Designing a minibinder against nucleoredoxin-like protein 2

Our target was isoform 2 of nucleoredoxin-like protein 2, an amniote member of the thioredoxin family. The site combined an exposed beta strand, the largely hydrophobic face of a neighbouring helix, and the loops around them.

The target sequence: MVDVLGGRRLVTREGTVVEAEVALQNKVVALYFAAGRCSPSRDFTPLLCDFYTELVSEARRPAPFEVVFVSADGSAEEMLDFMRELHGSWLALPFHDPYRQ

The 80-residue starting binder: QITLDIIFEMERDARRFARLVLRRGGMRPYRIYVERPENIVEPRSDDVPSLRRFLRVFRRILRVHFGPGHAAAAAAADSQ

Predicted structure:
């Protein structure tokens, strides 16, 4: 039950659209607010990626956990660059979704 | 600036999680979302070393309390 994102769509790093209600059902969700030009974001994202990879992506028994990136980047292009460079295989709110603000 | 909001299905899990994080140190939450769906815990986001320590605690909580077959309810049940 992640009501804060109910009725929204999320995107994978590759651009695939998924329904938030389906993708996040029965999971603990981390909303990750960050921006690619921000030094703390650039320092922390690899740590979160290792964490997610260990517990979810490469785990024999994946934890019921998901990350949803909420970009504070200045453009959709900056958002995508950040995701391609440093992010794990988690989800993101589309750049143009009003919930970003 | 970094913010990491952790959202739980059950309010009791969010409150238990917040207590465990505070007692373990290394993190100082800016806000606990107690007056909305109380499923959100917000660790302090401006200190990467503190967030790294938070991840260590969080990994333990996810493995022990939210693992397959034993959701966070196991830890929450023990606190009831």
């Amino acid at each position: 039950m992640v009501d804060v994102l109910g009725g929204r769509r999320l995107v994978t790093r590759e651009g695939t659209v998924v329904e938030a209600e389906v993708a996040l059902q029965n999971k603990v969700v981390a909303l990750y607010f960050a921006a690619g030009r921000c030094s703390p974001s650039r320092d922390f994202t690899p740590l979160l990626c290792d964490f997610y990879t260990e517990l979810v992506s490469e785990a024999r028994r994946p934890a019921p956990f998901e990350v949803v990136f909420v970009s504070a980047d200045g453009s959709a292009e900056e958002m995508l660059d950040f995701m391609r460079e440093l992010h794990g295989s988690w989800l993101a709110l589309p750049f143009h979704d009003p919930y970003r603000q | 600036q970094i913010t990491l909001d952790i959202i739980f299905e059950m309010e009791r899990d969010a409150r238990r999680f917040a207590r465990l994080v505070l007692r373990r140190g290394g993190m100082r939450p800016y806000r606990i979302y107690v007056e909305r769906p109380e499923n959100i815990v917000e660790p302090r986001s401006d200190d990467v070393p503190s967030l790294r320590r938070f991840l260590r605690v969080f990994r333990r909580i996810l493995r022990v309390h939210f693992g397959p077959g034993h959701a966070a309810a196991a830890a929450a049940a023990d606190s009831q």

Every structure and outcome here was computed rather than measured, so the predicted effects on binding may be mistaken.

At the start, the binder's first strand ran alongside the target's, with backbone hydrogen bonds from binder residues 3, 5 and 7 to target Phe33, Leu31 and Val29. The binder's second helix lay across target Phe44, Leu47 and Phe51. Each candidate was made from the best design so far, the incumbent, and compared with it.

Candidate 1 brought Glu9 to Gln, Arg52 to Lys and Leu62 to Ala: a worse binder, by prediction. Binder Glu9, just past the first strand, had hydrogen-bonded to the backbone of target Met1. On the second helix, Arg52 had rested on target Leu47, and Leu62 on target Val28, Phe51 and Phe65. Alanine would leave much of that hydrophobic patch uncovered, but the variant could not be placed reliably, and no single edit could be blamed.

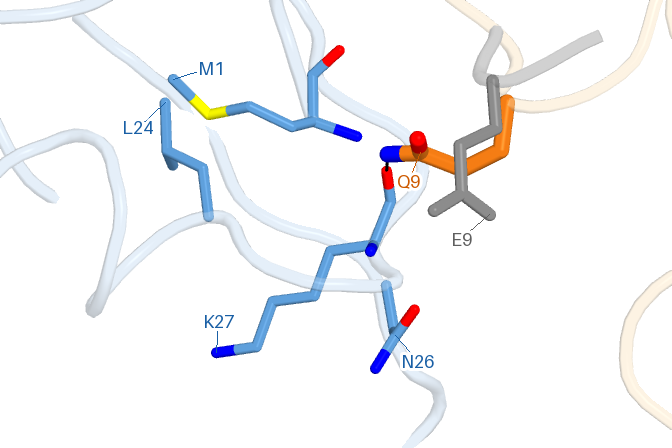
Glu9 to Gln near target Met1, Leu24, Asn26 and Lys27, with the old side chain gray, the new one orange and the target blue. These views use one predicted model apiece and draw its polar contacts as dashes; the description keeps to bonds found in a majority of the models.

Once Glu38 to Asn and Asp78 to Arg were in place, in candidate 2, the binder was predicted to hold the target far more tightly. Neither old residue had made a steady contact. Now Asn38, in a binder loop, touched target Val4, and Arg78, on the third helix, hydrogen-bonded to target Asn26. Binder Ala71 also settled against target Pro64. Arginine's long reach may have tethered that helix, though the credit belonged to the pair. This became the incumbent.

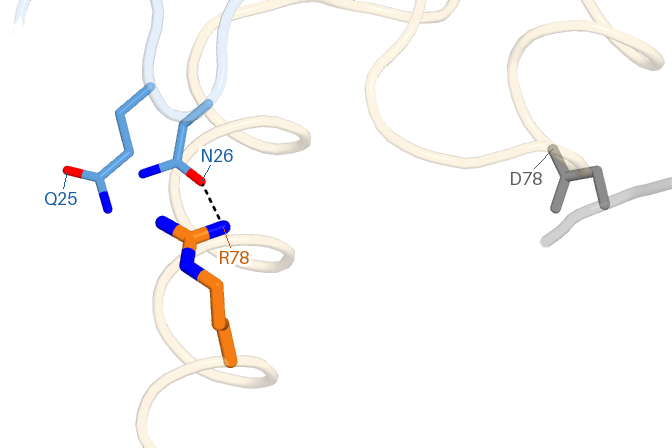
Asp78 to Arg near target Gln25 and Asn26, with the old binder laid onto the new pose.

Introduced into that incumbent, candidate 3's Thr3 to Ile and Glu9 to Asp produced a predicted loss in binding. Binder Ile3 kept threonine's backbone bond and side-chain contact with target Phe33. Asp9, one carbon shorter than glutamate, lost the bond to target Met1 and only grazed the nearby loops, which suggested that reach mattered. Binder Ile2 also lost touch with target Ala34.

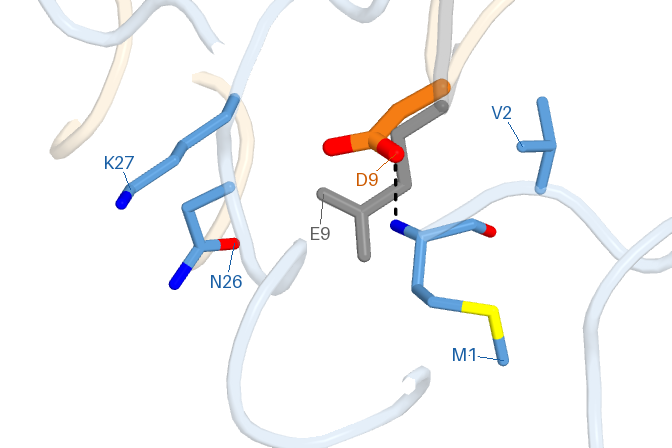
Glu9 to Asp near target Met1, Val2, Asn26 and Lys27.

In candidate 4, the computed effect of Glu9 to Asp with His70 to Tyr was about neutral. Asp9 again gave up the bond to target Met1. On the binder's third helix, however, Tyr70 lay against target Val28 and Pro64, where histidine had found no steady partner, and Ala74 met target Asn26. A gain may have offset a loss. The incumbent stayed.

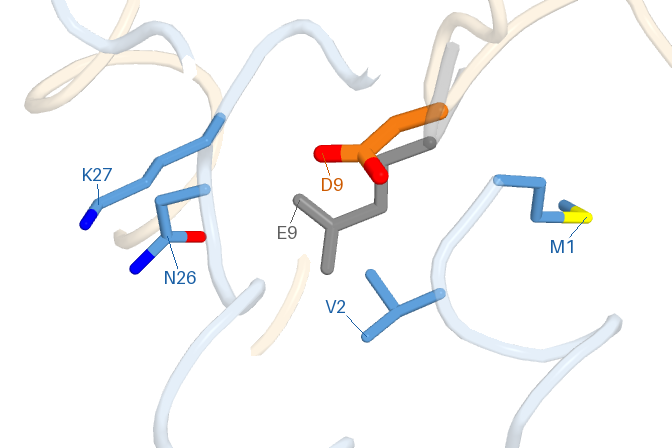
Glu9 to Asp among target Met1, Val2, Asn26 and Lys27.

Candidate 5's Thr3 to Ile, Glu9 to Asp and Asn38 to Asp, compared with the incumbent, produced looser predicted binding. Binder Ile3 held on to target Phe33, while the bond from position 9 and Ile2's contact with target Ala34 disappeared as before. Asp38 also let go of target Val4, a hydrophobic neighbour offering little to a charge. Since candidate 3 had lost ground without that edit, its own cost was unclear.

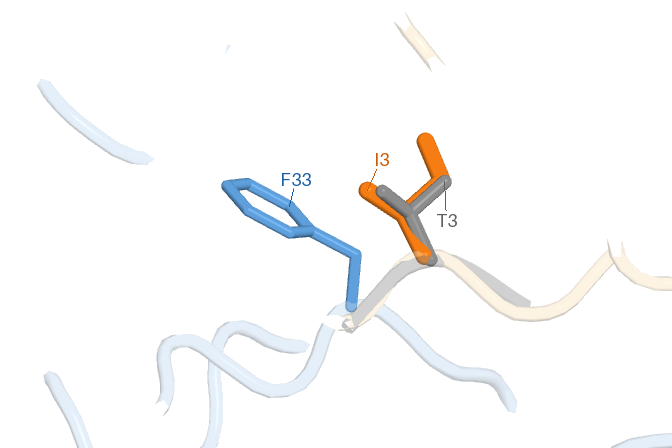
Thr3 to Ile beside target Phe33.

Candidate 6 carried Leu51 to Lys, Arg52 to His and Arg78 to Thr: a much worse binder in the prediction. Binder Leu51 had sat on target Phe44, and Arg52 on target Leu47, while Arg78 had bonded to target Asn26. No trustworthy complex emerged. Lysine would bring charge into a hydrophobic contact and threonine would lack arginine's reach, but both explanations remained inferences.

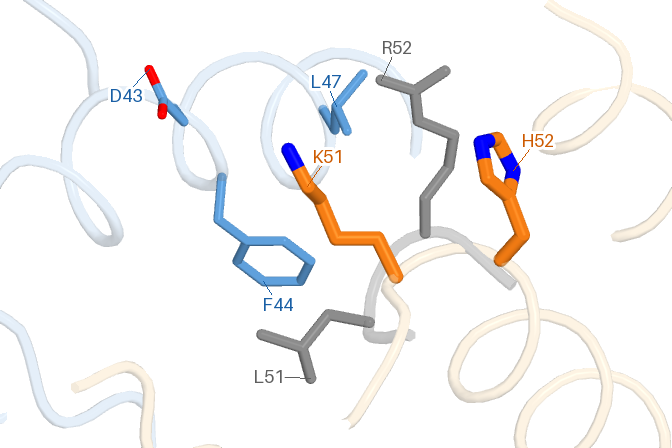
Leu51 to Lys and Arg52 to His near target Asp43, Phe44 and Leu47.

With Phe58 to Tyr, Arg63 to Met and Arg78 to Tyr, candidate 7 was expected to bind far more loosely. On the binder's second helix, Phe58 had touched target Phe51 and Phe65, and Arg63 had formed a salt bridge with target Glu54. The edits added a hydroxyl beside a hydrophobic patch, removed that bridge's positive charge and replaced the partner of target Asn26. With the binder's placement uncertain, their shares could not be separated.

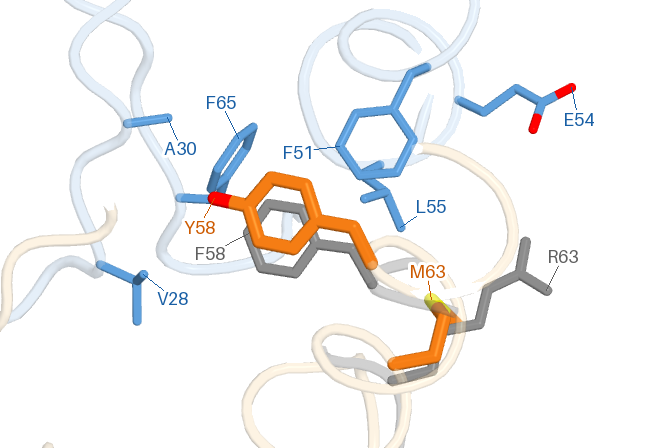
Phe58 to Tyr and Arg63 to Met near target Val28, Phe51, Glu54 and Phe65.

In candidate 8, Leu4 to Tyr and Ala71 to Met produced a large loss in modelled binding. Leu4, on the binder's first strand, had nestled among target Ala30, Tyr32 and Phe44, and tyrosine kept only Phe44. Binder Ile2 came away from target Tyr32, Ala34 and Ser41. Although Met71 extended alanine's contact with target Pro64 to Asn26, Lys27 and Val28, the likely story was that the bulky ring had unseated the start of the strand.

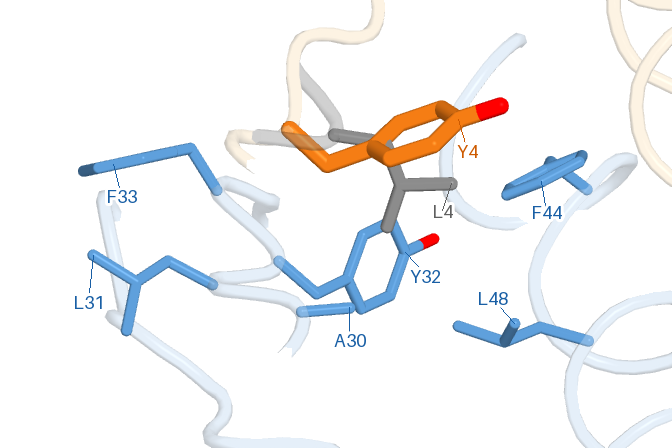
Leu4 to Tyr near target Ala30, Tyr32, Phe44 and Leu48.

For candidate 9, the effect of Thr3 to Ile and Ile7 to Val on predicted binding was roughly neutral. Both strand positions kept their backbone bonds. Binder Ile3 still touched target Phe33, and Val7 still touched target Val2 and Leu31, although binder Leu4 slipped off target Ala30. These residues all branch at the beta carbon, which suits a strand and probably explained the tolerance. The incumbent remained.

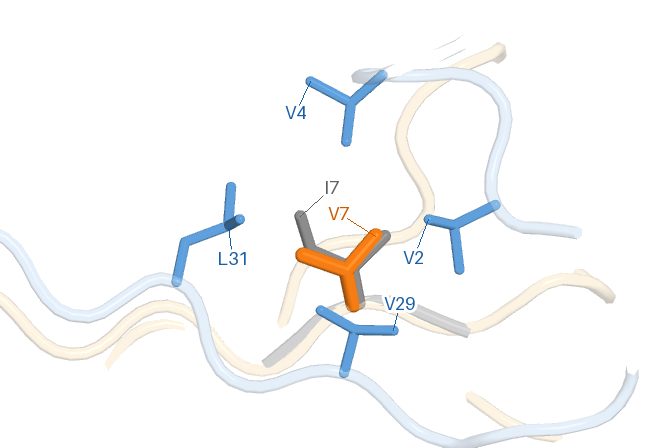
Ile7 to Val near target Val2, Val4, Val29 and Leu31.

Candidate 10's Asp46 to Leu, Leu51 to Trp and Gly67 to Leu gave far looser computed binding than the incumbent, with no dependable docking. In the binder's loops, Asp46 had made no steady contact and Gly67 had only brushed target Pro64. Tryptophan may have been too large for leucine's place against target Phe44, or the loop may have needed glycine's flexibility.

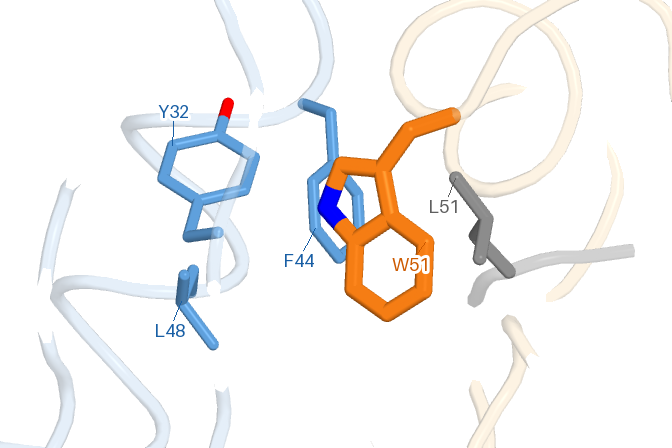
Leu51 to Trp near target Tyr32, Phe44 and Leu48, with the variant laid onto the earlier pose.

Candidate 11 paired Thr3 to Ile with Glu9 to Met: a far worse predicted binder. Binder Ile3 kept its hold on target Phe33, and Ile2 again lost target Ala34. Met9 leaned on target Asn26 and abandoned the bond to target Met1. This differed from candidate 3 only at position 9, so methionine fared worse there than aspartate. Length without a carboxylate was apparently not enough.

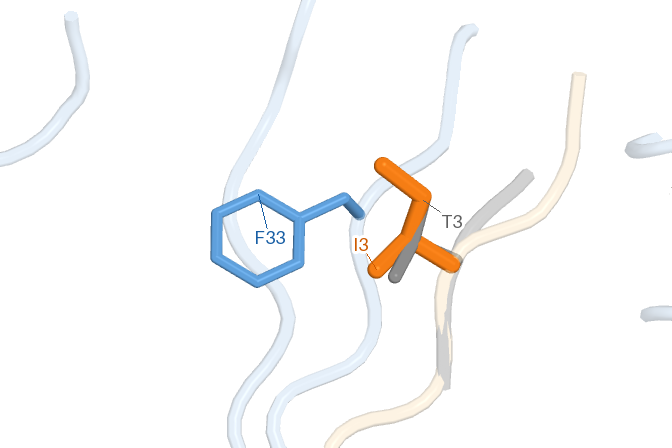
Thr3 to Ile next to target Phe33.

Once candidate 12 had Ser50 to Leu and Arg78 to Asp, it was predicted to bind more loosely. Position 50, on the binder's second helix, made no steady contact either way. Restoring aspartate at 78 removed the bond to target Asn26, while binder Ala71 left target Pro64 and Ile2 left target Ala34. That supported arginine as a tether for the third helix, although Leu50 might have contributed indirectly.

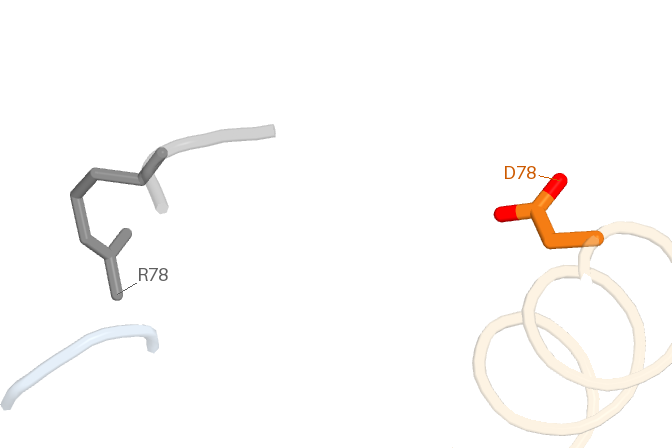
Arg78 to Asp, with the old binder laid onto the new pose and no target residue near enough to draw.

Introduced together in candidate 13, Ile2 to Pro and Phe8 to Met produced a steep predicted loss in binding. Binder Ile2 had fitted among target Tyr32, Ala34, Pro40, Ser41 and Phe44, and Phe8 had covered target Val28. The model could no longer settle on a complex. Proline restricts the backbone and methionine lacks a flat ring, so either end of the strand could have suffered.

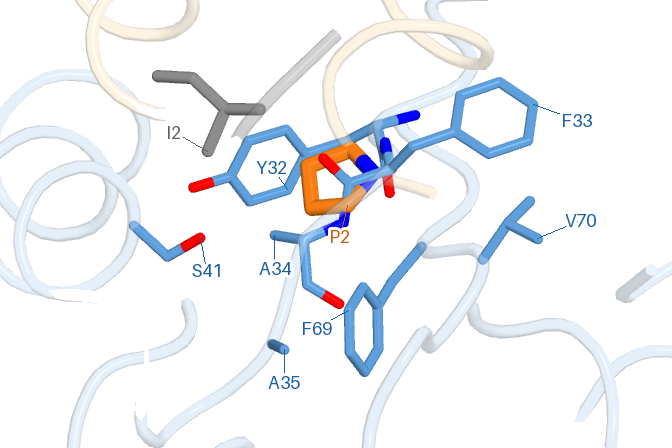
Ile2 to Pro near target Tyr32, Phe33, Ala34 and Ser41, with the variant laid onto the earlier pose.

In candidate 14, the predicted effect of Ile7 to Val with His70 to Tyr was positive. Binder Val7 preserved isoleucine's backbone bond to target Val29 and its contacts with target Val2 and Leu31. The previously unengaged position 70 now reached target Pro64, and binder Ala74 met target Asn26. Aromatic rings sit well against proline, so tyrosine was the likelier contributor, this time with Glu9 intact. Both edits entered the incumbent.

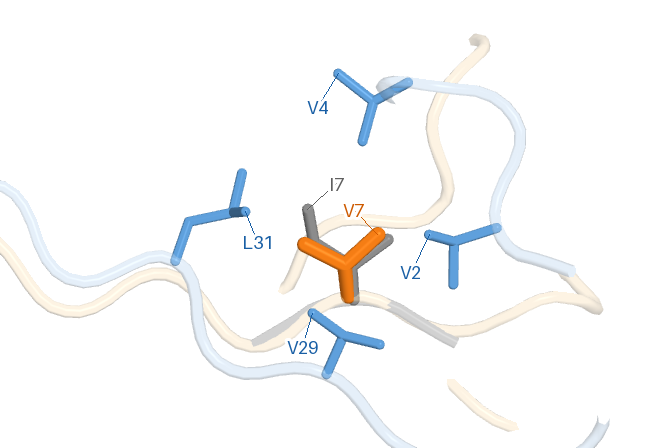
Ile7 to Val beside target Val2, Val4, Val29 and Leu31.

Candidate 15's Thr3 to Ile, Phe58 to Ala and Ala74 to Val, set against the new incumbent, produced tighter predicted binding. Binder Ile3 and Val74 kept their positions' contacts with target Phe33 and Asn26, now with more hydrophobic surface. Ala58 retained target Phe51 but lost Phe65. Around it, binder Leu4 traded target Ala30 for Leu48, Leu62 traded target Val28 for Leu55, and Arg59 drew closer to target Glu54. Removing the ring may have let the helix reseat, though no edit was isolated. All three were carried forward.

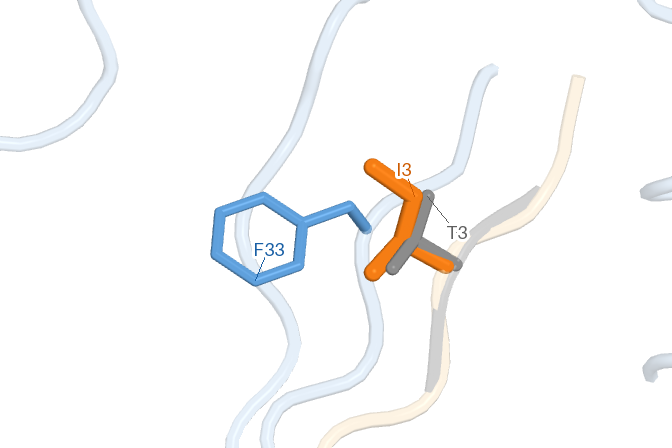
Thr3 to Ile alongside target Phe33.

Candidate 16 combined Glu9 to Asp, Ile32 to Val and Arg63 to Leu: a worse binder, as computed. By now binder Glu9 bonded to the backbones of both target Met1 and Asn26, and aspartate managed neither. Binder Arg78 lost its bond to target Asn26 too, and Val7 shifted from target Val2 to Met1. Position 32, on the binder's second strand, stayed out of contact, while Leu63 rested on target Leu55, which arginine had only skimmed. The shortened acid was again the main suspect.

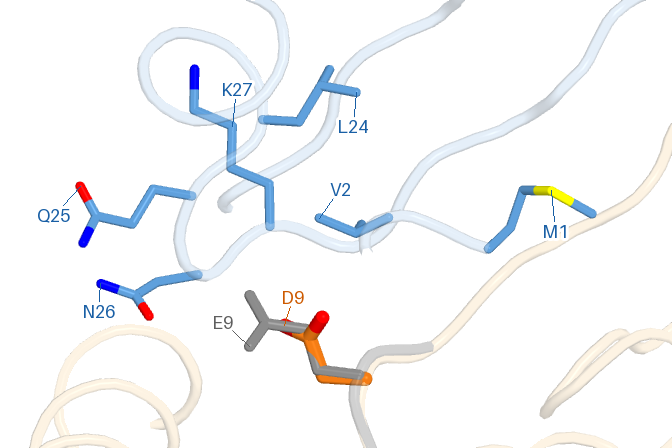
Glu9 to Asp near target Met1, Val2, Asn26 and Lys27.

With Asp5 to Asn, Phe8 to His and Arg59 to Gln, candidate 17 was predicted to bind much more loosely, and had no reliable placement. Binder Asp5 had bonded to target Leu31 through its backbone, which asparagine could also do. More plausibly, histidine was too polar to replace Phe8 against target Val28, or neutral glutamine was costly where Arg59 had lain across target Phe51 and salt-bridged to Glu54.

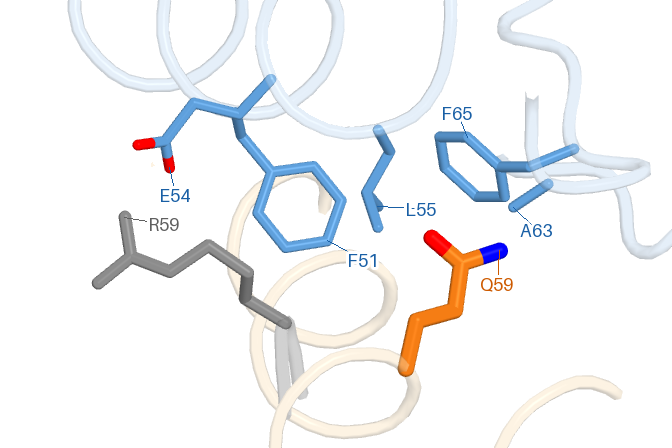
Arg59 to Gln near target Phe51, Glu54 and Leu55, with the variant laid onto the earlier pose.

In candidate 18, Leu55 to Phe, Arg59 to Lys and Gly67 to Ile produced a large loss in expected binding, leaving the binder's position unresolved. Binder Leu55 had fitted among target Phe44, Leu47, Leu48 and Phe51, where a ring might not. Lysine kept the charge facing target Glu54 but lacked arginine's broad hydrogen-bonding head. Gly67, just brushing target Ala63 and Pro64, was again exchanged for something bulky. Any of these could have mattered.

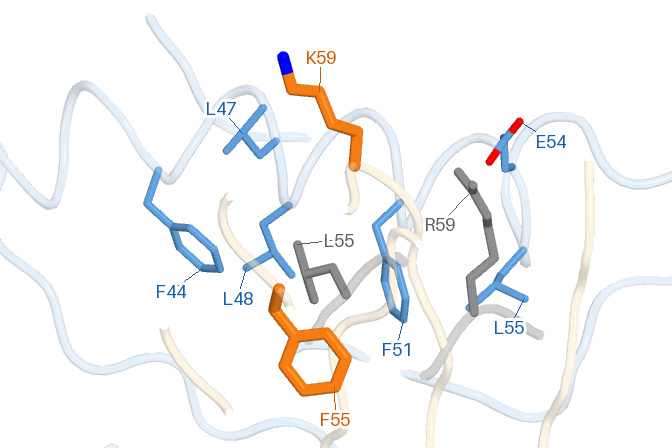
Leu55 to Phe and Arg59 to Lys near target Phe44, Leu47, Phe51 and Glu54, with the variant laid onto the earlier pose.

For candidate 19, the modelled effect of Asp46 to Ser and Arg63 to Leu was about neutral. Binder position 46 remained out of steady contact, and Leu63 again settled on target Leu55. Arg63 had already lost its original salt bridge, so there was probably little to give up. This also made Leu63 an unlikely cause of candidate 16's decline. The incumbent was unchanged.

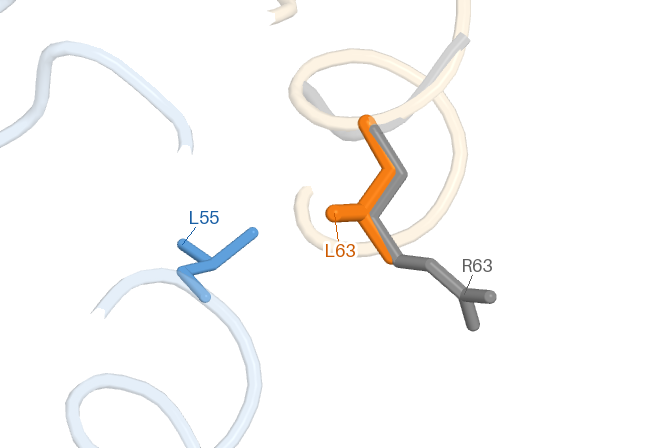
Arg63 to Leu beside target Leu55.

The best design overall was therefore candidate 15, with a confidently modelled interface and far better predicted binding than the start. It carried Thr3 to Ile, Ile7 to Val, Glu38 to Asn, Phe58 to Ala, His70 to Tyr, Ala74 to Val and Asp78 to Arg.

Its sequence: QIILDIVFEMERDARRFARLVLRRGGMRPYRIYVERPNNIVEPRSDDVPSLRRFLRVARRILRVHFGPGYAAAVAAARSQ

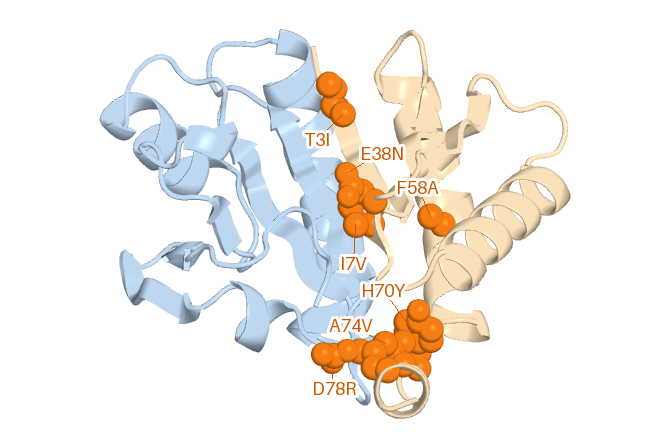
The final complex, with the target pale blue, the binder pale orange and the side chains that differ from the start as orange spheres.

So what did this target want? Remembering that the edits came in groups, the predictions favored a binder strand paired with target Val29, Leu31 and Phe33, with beta-branched residues at 3 and 7, Ile2 and Leu4 against target Tyr32 and Phe44, and Phe8 over target Val28. At binder position 9 they favored glutamate, long and polar enough to reach the backbone of target Met1 and Asn26.

On the binder's second helix, they favored leucines at 51, 55 and 62 over the target's hydrophobic face, room for a small residue at 58, and Arg59 opposite target Glu54. At the margins, they favored binder Asn38 by target Val4, Tyr70 against target Val28 and Pro64, and Arg78 reaching target Asn26. They weighed against designs with larger aromatics at binder positions 4, 51 or 55, charge at 51, proline at 2, bulk in place of Gly67, or substitutes for Glu9 and Arg78.